# Fifteen Mutants of a Nanobody Against a Bacterial Glycosyltransferase

The target is a glycosyltransferase family 2 protein from Bacteria, and the binder is a nanobody.

Target sequence: MTAPSSSPPDTSLSAIVLVKNEAHQIRPCLETVGFADEVIVVDTGSTDDTVAQAQACGARVIETEWRGYSESKEIGCKTATCGWILWIDADERVTPALREEILAALRRTDTAGFYIPRKAIFLGRWIAHCGWYPDDVLRLFRREAGRFSDVLVHERVLVDGPVASLTSPLIHHTDPSLEHYLTKFNRYTSLAADQLYRSGRRFRLTDLLVRPIFAFFKMYVLKRGFLDGLPGLILCGLSASYVFAKYAKLWHRWQNPEDLPQDLHR
Starting nanobody, the first incumbent: DVQLVESGGGVVQPGGSLRLSCVASGYTGSFGIMGWYRQAPGKEREKVAHIMLSGFAYYADSAKGRFTISRDESKNTVYLQMNSLRPEDTAAYYCRADPLYEPDHYWGQGTLVTVSS

In silico complex, binder last:
């Protein structure tokens, strides 16, 4: 047994939440991270009550213009003052079991970051199959060890040092309704088609006909989506429809390049 | 310029109660988080409890069920009601306050709590 050090390791925690127009989600999210020593919200241009709701909870809000996921998250990390960062999206919840596991993890001196399993709730059901689970995300890391990188609609945390995994879940509350899902569906199929078009990807009829069928088969049969009940069937059908819509939009872009939607990335 | 002044410490028998108060002065805005920490002789400072502006309170395991944190926003004051006190609760108790609009945090000078027979 070694004597206690005179300079204990920094076990303090900053919770950081990136948000835009999540007035209905932000308060429930912030309540689950209230155990953190510092709570920071990075708002990237909300026009609803999001900022006021976050401030009313006691979170320090940084309002900024959208600059990409990596740059926006870097602003939050740069402002944080604690030894550890917990990154949470506004539609996510830290479970009580995860909270206790995080608090224990903060005391580890041999680890720079932790993956956390994420459970996605779709239409009131945890989707355990369909290729949606397991879903491990790196969300807890030493402030000076972590960096963010960006790939269009994806970002990743890069951690300098050893990384381990936690076992208790982070809960991801996806769209509250099919209407909200379909609004995002339209936006994301357009963005995906634009990305393919700008990269020079040519349209092929097999992309429109075969890829959606395979997507459904992979998710529903191979990834055992049939075990997720009716929500699983709906998810697999919508995901196949996503692939179909993406490639239909790609075809249309090649047919009518001057008619491309101008506001997708403005 | 910002000062946190703790009061309510003292000597008490095991099983007794104390109520700590911390008054913040010299700051015109709100504090997003206010809380209590303690440091026993020869030990590291540890969190006891904190409370957010929303009213959400977090308690360390050593405090759960025995201590209650509350705040009075009109007086810029945070309280710690300590019940069922034990000798291991003997420590200097420090108030901390984090401003809502600034990254700074402030500490009080501490108030001594002694629990002995």
């Amino acid at each position: 047994m070694t004597a206690p050090s005179s300079s204990p390791p920094d076990t303090s925690l900053s919770a950081i939440v990136l948000v835009k127009n999540e007035a209905h989600q932000i308060r429930p999210c912030l309540e689950t991270v209230g155990f953190a020593d510092e709570v920071i919200v990075v708002d990237t241009g909300s026009t609803d009550d999001t900022v006021a709701q976050a401030q009313a909870c006691g979170a320090r809000v940084i309002e900024t213009e959208w600059r990409g996921y990596s740059e926006s998250k870097e602003i939050g990390c740069k402002t944080a003052t604690c030894g550890w960062i917990l990154w949470i999206d506004a539609d996510e919840r830290v479970t009580p079991a995860l909270r206790e596991e995080i608090l224990a993890a903060l005391r580890r001196t041999d680890t720079a970051g932790f993956y956390i399993p994420r459970k996605a709730i779709f239409l009131g059901r945890w989707i355990a199959h369909c290729g949606w689970y397991p879903d491990d995300v790196l969300r807890l890391f030493r402030r000076e060890a972590g960096r963010f990188s960006d790939v269009l609609v994806h970002e990743r945390v890069l951690v300098d040092g050893p990384v381990a995994s936690l076992t208790s879940p982070l809960i991801h509350h996806t769209d509250p309704s099919l209407e909200h899902y379909l609004t995002k569906f339209n936006r994301y199929t357009s963005l995906a088609a634009d990305q393919l078009y700008r990269s020079g990807r040519r349209f092929r009829l097999t992309d429109l006909l075969v890829r959606p069928i395979f997507a459904f088969f992979k998710m529903y049969v191979l990834k055992r989506g049939f075990l997720d009940g009716l929500p699983g069937l709906i998810l697999c059908g919508l995901s196949a429809s996503y692939v179909f819509a993406k490639y239909a939009k790609l075809w249309h872009r090649w047919q009518n390049p001057e008619d491309l939607p101008q506001d997708l990335h403005r | 310029d910002v000062q946190l002044v703790e009061s309510g410490g003292g000597v008490v028998q095991p099983g007794g109660s104390l109520r700590l108060s911390c008054v913040a002065s010299g700051y015109t805005g709100s504090f997003g988080i206010m809380g209590w920490y303690r440091q026993a002789p020869g030990k590291e400072r540890e969190k006891v409890a904190h409370i957010m502006l929303s009213g959400f309170a977090y308690y360390a395991d050593s405090a759960k069920g025995r201590f209650t944190i509350s705040r009075d926003e009109s007086k810029n004051t945070v309280y710690l009601q300590m019940n069922s006190l034990r000798p291991e609760d003997t420590a200097a108790y420090y108030c901390r306050a984090d401003p809502l609009y600034e990254p700074d945090h402030y500490w009080g000078q501490g108030t001594l709590v002694t629990v002995s027979s």

All structures and binding effects described here are inferred by computation; none has been observed in an experiment.

## H50F and S54Y

Does the H50F, S54Y mutant disrupt the binder's association with the target?

Result: Yes, association is predicted to be strongly disrupted, so the incumbent stays. Both residues sit in the binder's CDR2. In the incumbent, the H50 side chain hydrogen-bonds to the backbone of target G34 and rests against target F35, while S54 bonds to target C57, partly backbone to backbone. The mutant has no reliable modelled pose, so its new contacts are unknown. One inference is that phenylalanine cannot replace histidine's hydrogen bond, though the larger tyrosine may contribute too.

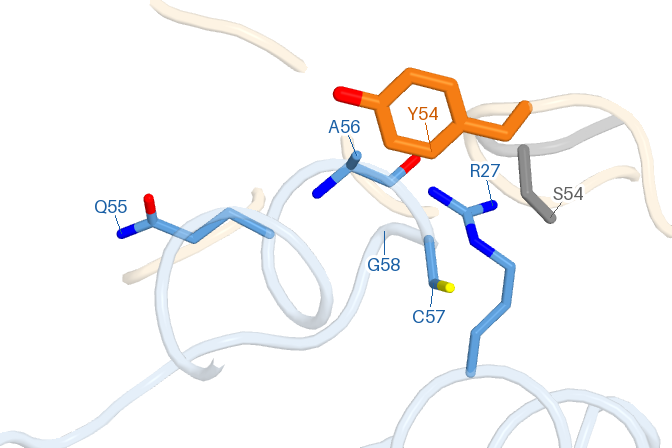
The S54Y substitution laid onto the earlier design's pose, with the old side chain in gray, the new one in orange, and target residues including C57 and G58 in blue. Dashes in these pictures mark polar contacts in a single prediction; the text goes by what most predictions agree on, which may be fewer bonds.

## G32D and L100R

Does the G32D, L100R mutant weaken binding?

Result: Yes, by a large margin in the prediction; the incumbent is kept. G32, in CDR1, only grazes target G58, whereas L100, in CDR3, sits firmly against that same glycine. Both substitutions introduce charge, D32 negative and R100 positive. The likely cost is placing charged groups where a small or greasy residue had been, but the model offers no dependable pose to confirm this, and the two effects cannot be separated.

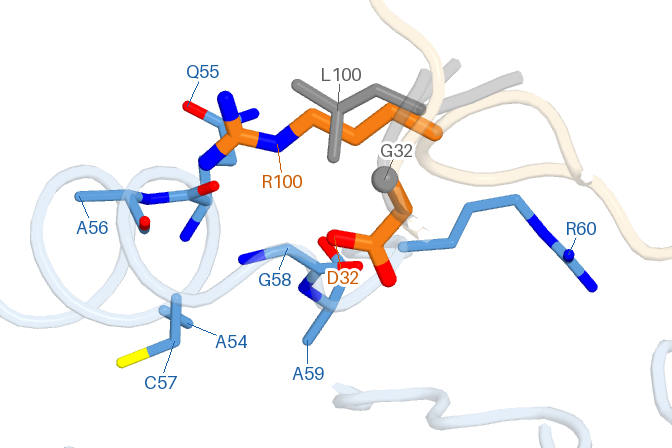
G32D and L100R laid onto the earlier design's pose, near target residues G58, A59 and R60.

## H50Y and L53I

In which direction does the H50Y, L53I mutant push binding?

Result: Far downward, by prediction, and the incumbent remains. H50 holds the backbone of target G34 and touches F35; its CDR2 neighbor L53 covers target G58. Tyrosine can still form hydrogen bonds, so polarity alone does not account for the drop. Its greater size may be a problem in this spot. L53I is a mild change between greasy residues, yet its share is unknown, as the mutant's pose is unresolved.

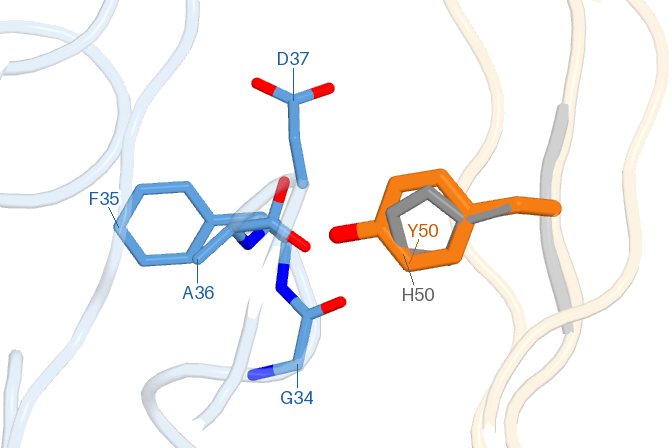
H50Y laid onto the earlier design's pose, beside target residues G34, F35 and D37.

## H50V and L53W

What does the H50V, L53W mutant do to the strength of the complex?

Result: It weakens it greatly, according to the prediction, so the incumbent carries on. The same CDR2 pair changes, this time with a small greasy residue at 50 and a large aromatic one at 53. Valine has no polar side-chain group with which to keep H50's bond to the G34 backbone, which is a plausible part of the loss. Whether W53 also crowds the surface around target G58 cannot be told without a trustworthy pose.

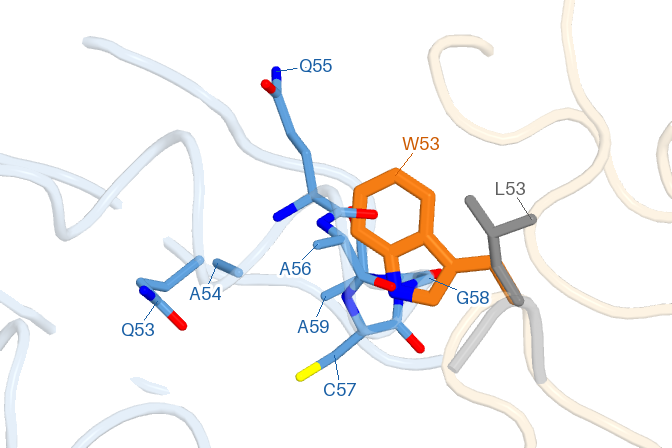
L53W laid onto the earlier design's pose, near target residues A56, C57 and G58.

## M52I and P103D

Is the M52I, P103D mutant a gain-of-affinity variant?

Result: No, it is predicted to reduce affinity sharply; the incumbent is unchanged. M52, in CDR2, lies against target G34, V39 and G58. P103, in CDR3, makes only passing contact with target R60 and T81. Isoleucine is greasy like methionine but differs in shape, which may spoil the fit. An acid near R60 might look attractive on charge grounds, but no confident model shows such a pairing, and the contacts do not reveal which substitution does the harm.

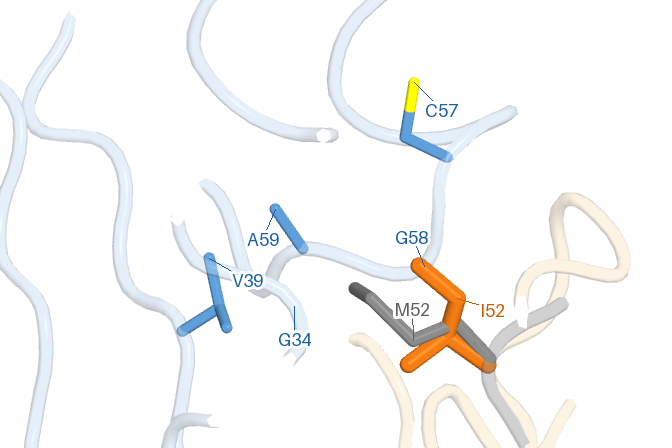
M52I laid onto the earlier design's pose, close to target residues G34, V39 and G58.

## Y58L and L100N

Claim: the Y58L, L100N mutant and the incumbent bind the target about equally. True or false?

Result: False; the mutant is predicted to bind far worse, and the incumbent holds. Y58, at the end of CDR2, rests on target F35 and L103, both greasy, while L100 in CDR3 covers target G58. L58 stays greasy but gives up the aromatic ring; N100 swaps a greasy side chain for a polar one. Either loss could matter, and the mutant's own contacts cannot be read.

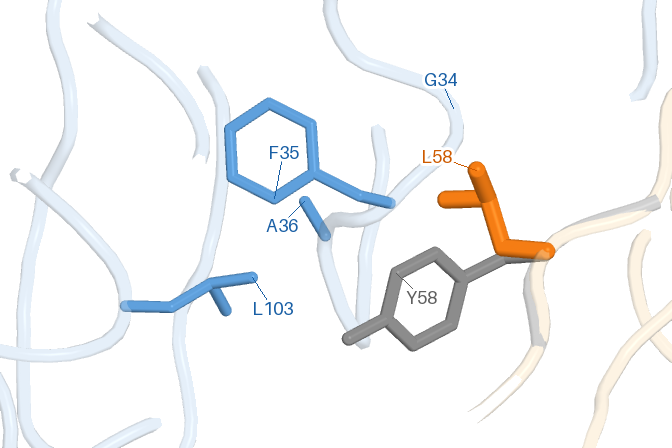
Y58L laid onto the earlier design's pose, facing target residues F35 and L103.

## H50W and L53E

Does the H50W, L53E mutant disrupt the binder's association with the target?

Result: Yes, a severe disruption is predicted, leaving the incumbent in place. Tryptophan is much bulkier than the histidine that reaches the G34 backbone, and glutamate puts a negative charge where L53 had offered a greasy surface to target G58. The bulk at 50 is a reasonable suspect, but the charge at 53 is another, and the modelled pose is too uncertain to choose between them.

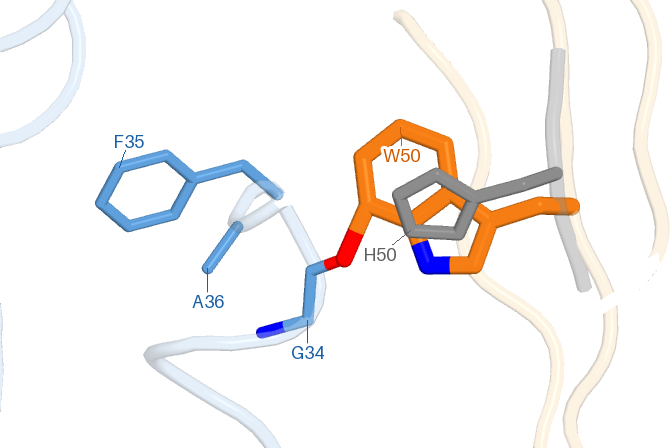
H50W in CDR2, with target residues G34, F35 and A36.

## Y58Q and L100Y

Does the Y58Q, L100Y mutant weaken binding?

Result: Yes, greatly, in the computed ranking; the incumbent survives. Y58 loses its ring and becomes a flexible polar chain beside target F35 and L103, a poor match for greasy neighbors. At 100, the opposite happens: a larger aromatic residue replaces the leucine lying over target G58. The polar change at 58 is the simpler explanation, but the mutant has no settled pose and the pair was only tested together.

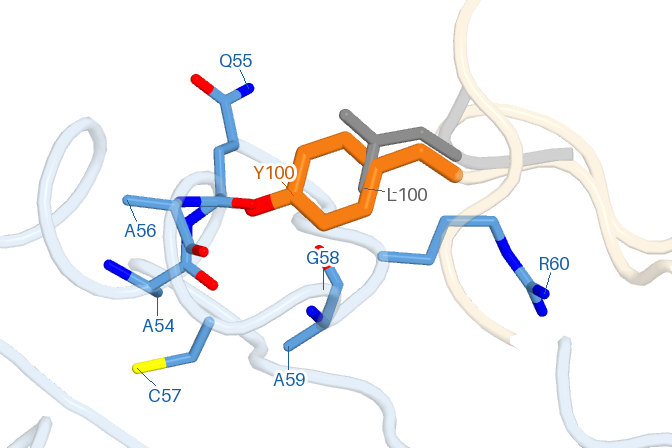
L100Y laid onto the earlier design's pose, near target residues Q55, G58 and R60.

## L53S and Y58N

In which direction does the L53S, Y58N mutant push binding?

Result: Steeply downward, the prediction says, and the incumbent stays. Both substitutions fall in CDR2 and both trade greasy or aromatic surface for something smaller and more polar. L53 had covered target G58, and Y58 had lain on F35 and L103. Lost greasy contact is the natural inference, although the mutant's replacement contacts remain unresolved.

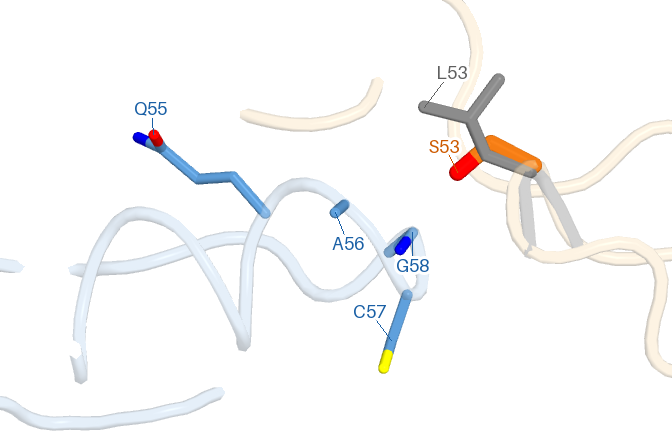
L53S laid onto the earlier design's pose, by target residues A56, C57 and G58.

## D98N and D104Y

What does the D98N, D104Y mutant do to the strength of the complex?

Result: It strengthens it greatly, by prediction, and this mutant becomes the incumbent. Both positions are in CDR3. D98 had merely brushed target D37, another acid. N98 is neutral, and its side chain hydrogen-bonds to the D37 backbone. Removing a negative charge beside a negative residue plausibly helps. Residue 104 makes no lasting contact with the target before or after, so the contacts do not show what Y104 adds.

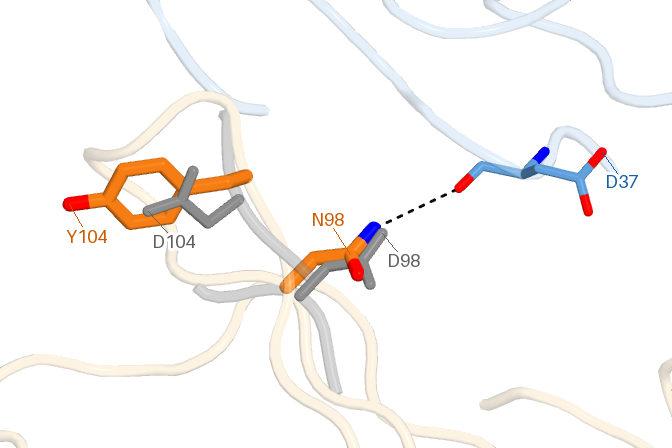
D98N and D104Y in CDR3, with target residue D37.

## L53G and F56L

Is the L53G, F56L mutant a gain-of-affinity variant?

Result: No, a large loss of affinity is predicted; the incumbent with N98 and Y104 is retained. This time the pose can be read. G53 has no side chain to cover target G58 and only skims A56, C57 and G58. F56, also in CDR2, had rested on target G34; L56 leans on E31 instead. The backbone bond between S54 and target C57 disappears as well. Lost greasy surface at 53 probably contributes, but F56L may share the blame.

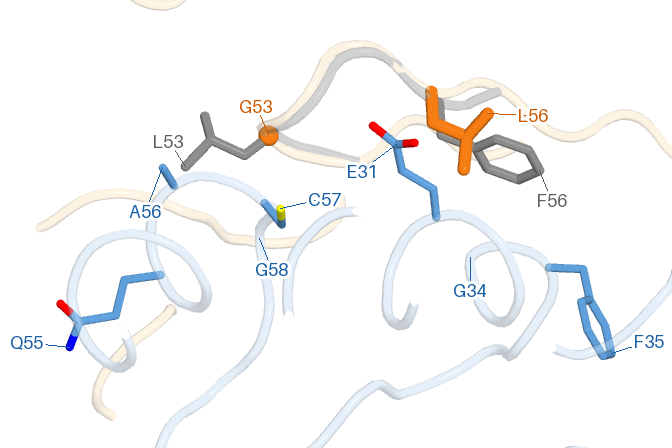
L53G and F56L in CDR2, with target residues E31, G34 and G58.

## I33V and E102D

Claim: the I33V, E102D mutant and the incumbent bind the target about equally. True or false?

Result: False; the mutant is predicted to bind worse, so the incumbent is not replaced. I33, in CDR1, lightly touches a patch running from target A36 to V39, plus G58. V33, being smaller, reaches only D37 and G58. In CDR3, the backbone of E102 hydrogen-bonds to target R60, and D102 loses that bond. The S54 backbone bond to C57 goes too. The shorter side chain at 33 may explain some of the drop, but not necessarily all.

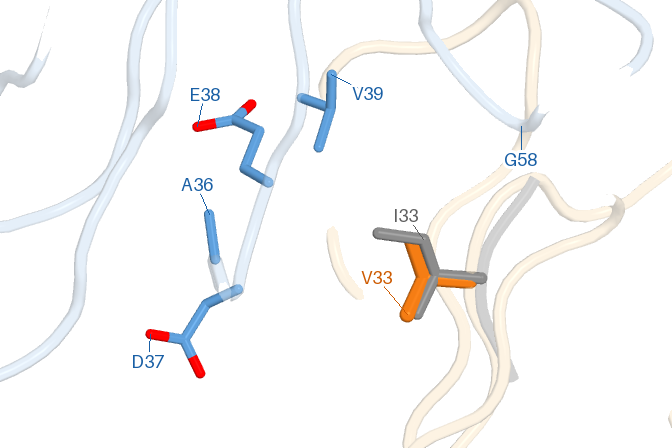
I33V in CDR1, with target residues D37, V39 and G58.

## P103R and H105P

Does the P103R, H105P mutant disrupt the binder's association with the target?

Result: No, association is predicted to be promoted, and this mutant takes over as the incumbent. P103, in CDR3, had only skimmed target E38, R60 and T81. R103 lies against R60, T79 and T81, and its side chain hydrogen-bonds to the backbone of K78, T79 and A80. Arginine's length and polarity suit such a reach. Elsewhere, binder R96 gains a bond to the D37 backbone and Y104 now rests on T81. P105 touches nothing steadily, so its role is unclear.

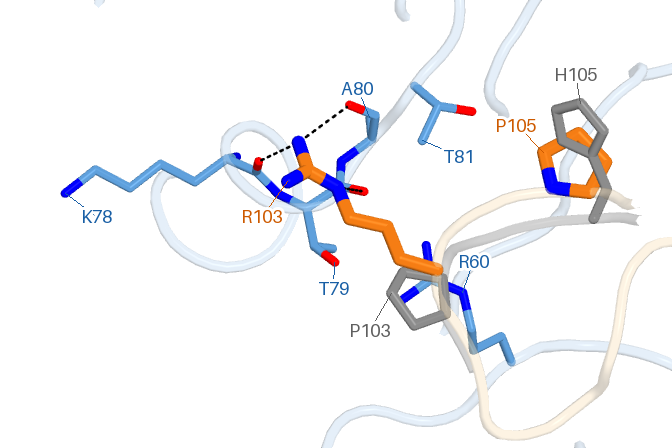
P103R and H105P in CDR3, with target residues R60, K78, T79 and A80.

## L100V and R103N

Does the L100V, R103N mutant weaken binding?

Result: Yes, strongly, in the prediction; the incumbent keeps its place. V100 slips from target G58 to light contact with A59 and R60. N103 forms a hydrogen bond to R60 but loses the wider set of contacts R103 had made along K78 to T81. Asparagine's shorter side chain is a likely reason. The bonds from R96 to D37 and from E102 to R60 vanish too, as does Y104's contact with T81. F56 gains contact with E31, without rescuing the prediction.

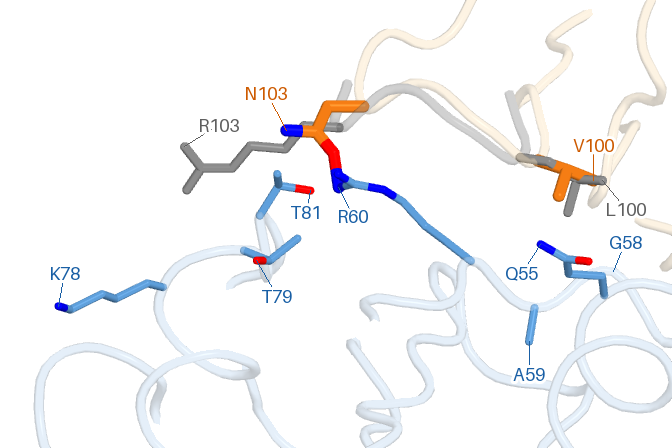
L100V and R103N in CDR3, with target residues G58, R60, K78 and T79.

## L53V and Y101D

In which direction does the L53V, Y101D mutant push binding?

Result: Nowhere much; predicted binding stays about level, and the incumbent is kept. V53 still rests on target A56 but no longer on G58. Y101, in CDR3, had grazed target Q55 and R60; D101 grazes only R60. L100 gains contact with Q55, while M52 loses V39 and S54 loses its backbone bond to, and its packing against, C57. The contacts alone do not explain why these losses leave the prediction level.

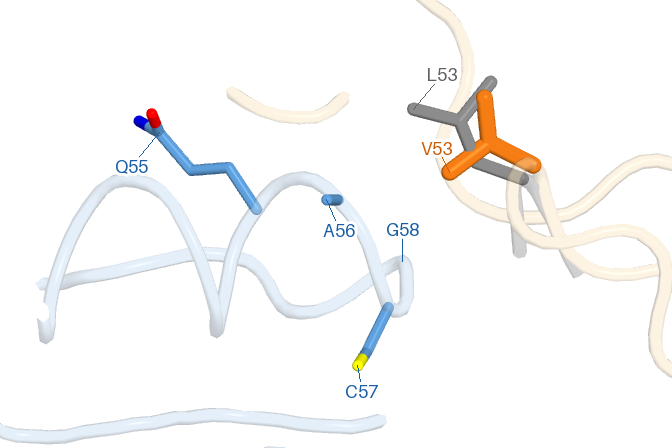
L53V in CDR2, with target residues A56, C57 and G58.

## The final design

The overall best is the P103R, H105P mutant, which also carries D98N and D104Y. It is predicted to bind far better than the starting design.

Final nanobody: DVQLVESGGGVVQPGGSLRLSCVASGYTGSFGIMGWYRQAPGKEREKVAHIMLSGFAYYADSAKGRFTISRDESKNTVYLQMNSLRPEDTAAYYCRANPLYERYPYWGQGTLVTVSS

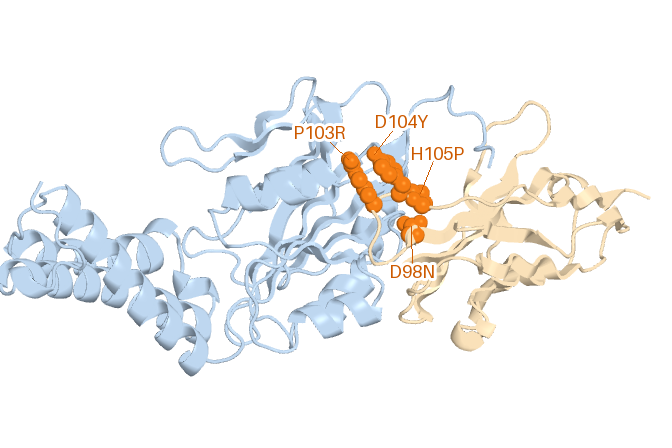
The whole final complex, with the target in pale blue, the binder in pale orange, and the side chains that differ from the start as orange spheres.

## What this target wants from a binder

The predictions favor a CDR2 that stays largely as it began. At 50, keep histidine, which bonds to the G34 backbone: phenylalanine, tyrosine, valine and tryptophan all appear in much weaker mutants. At 58, keep the aromatic tyrosine against F35 and L103; leucine, glutamine and asparagine all accompany large losses. At 53, a greasy side chain over A56 and G58 seems best. Valine is tolerated alongside Y101D, but isoleucine and tryptophan sit in failing pairs, as do glycine, serine and glutamate. M52 and S54 also look worth keeping, on the evidence of one pair each.

In CDR3, the predictions favor leucine at 100 near G58, a neutral asparagine at 98 beside D37, and a long, polar arginine at 103 reaching the K78 to A80 backbone. Avoid an acid at 98, and treat shortening R103 with caution.

Every mutant here changes two residues, so these lessons describe patterns, not isolated effects. The framework contacts from Y37 and K47 to D37, and from E44 to P8, were never varied; keeping them is prudent, but their importance is untested.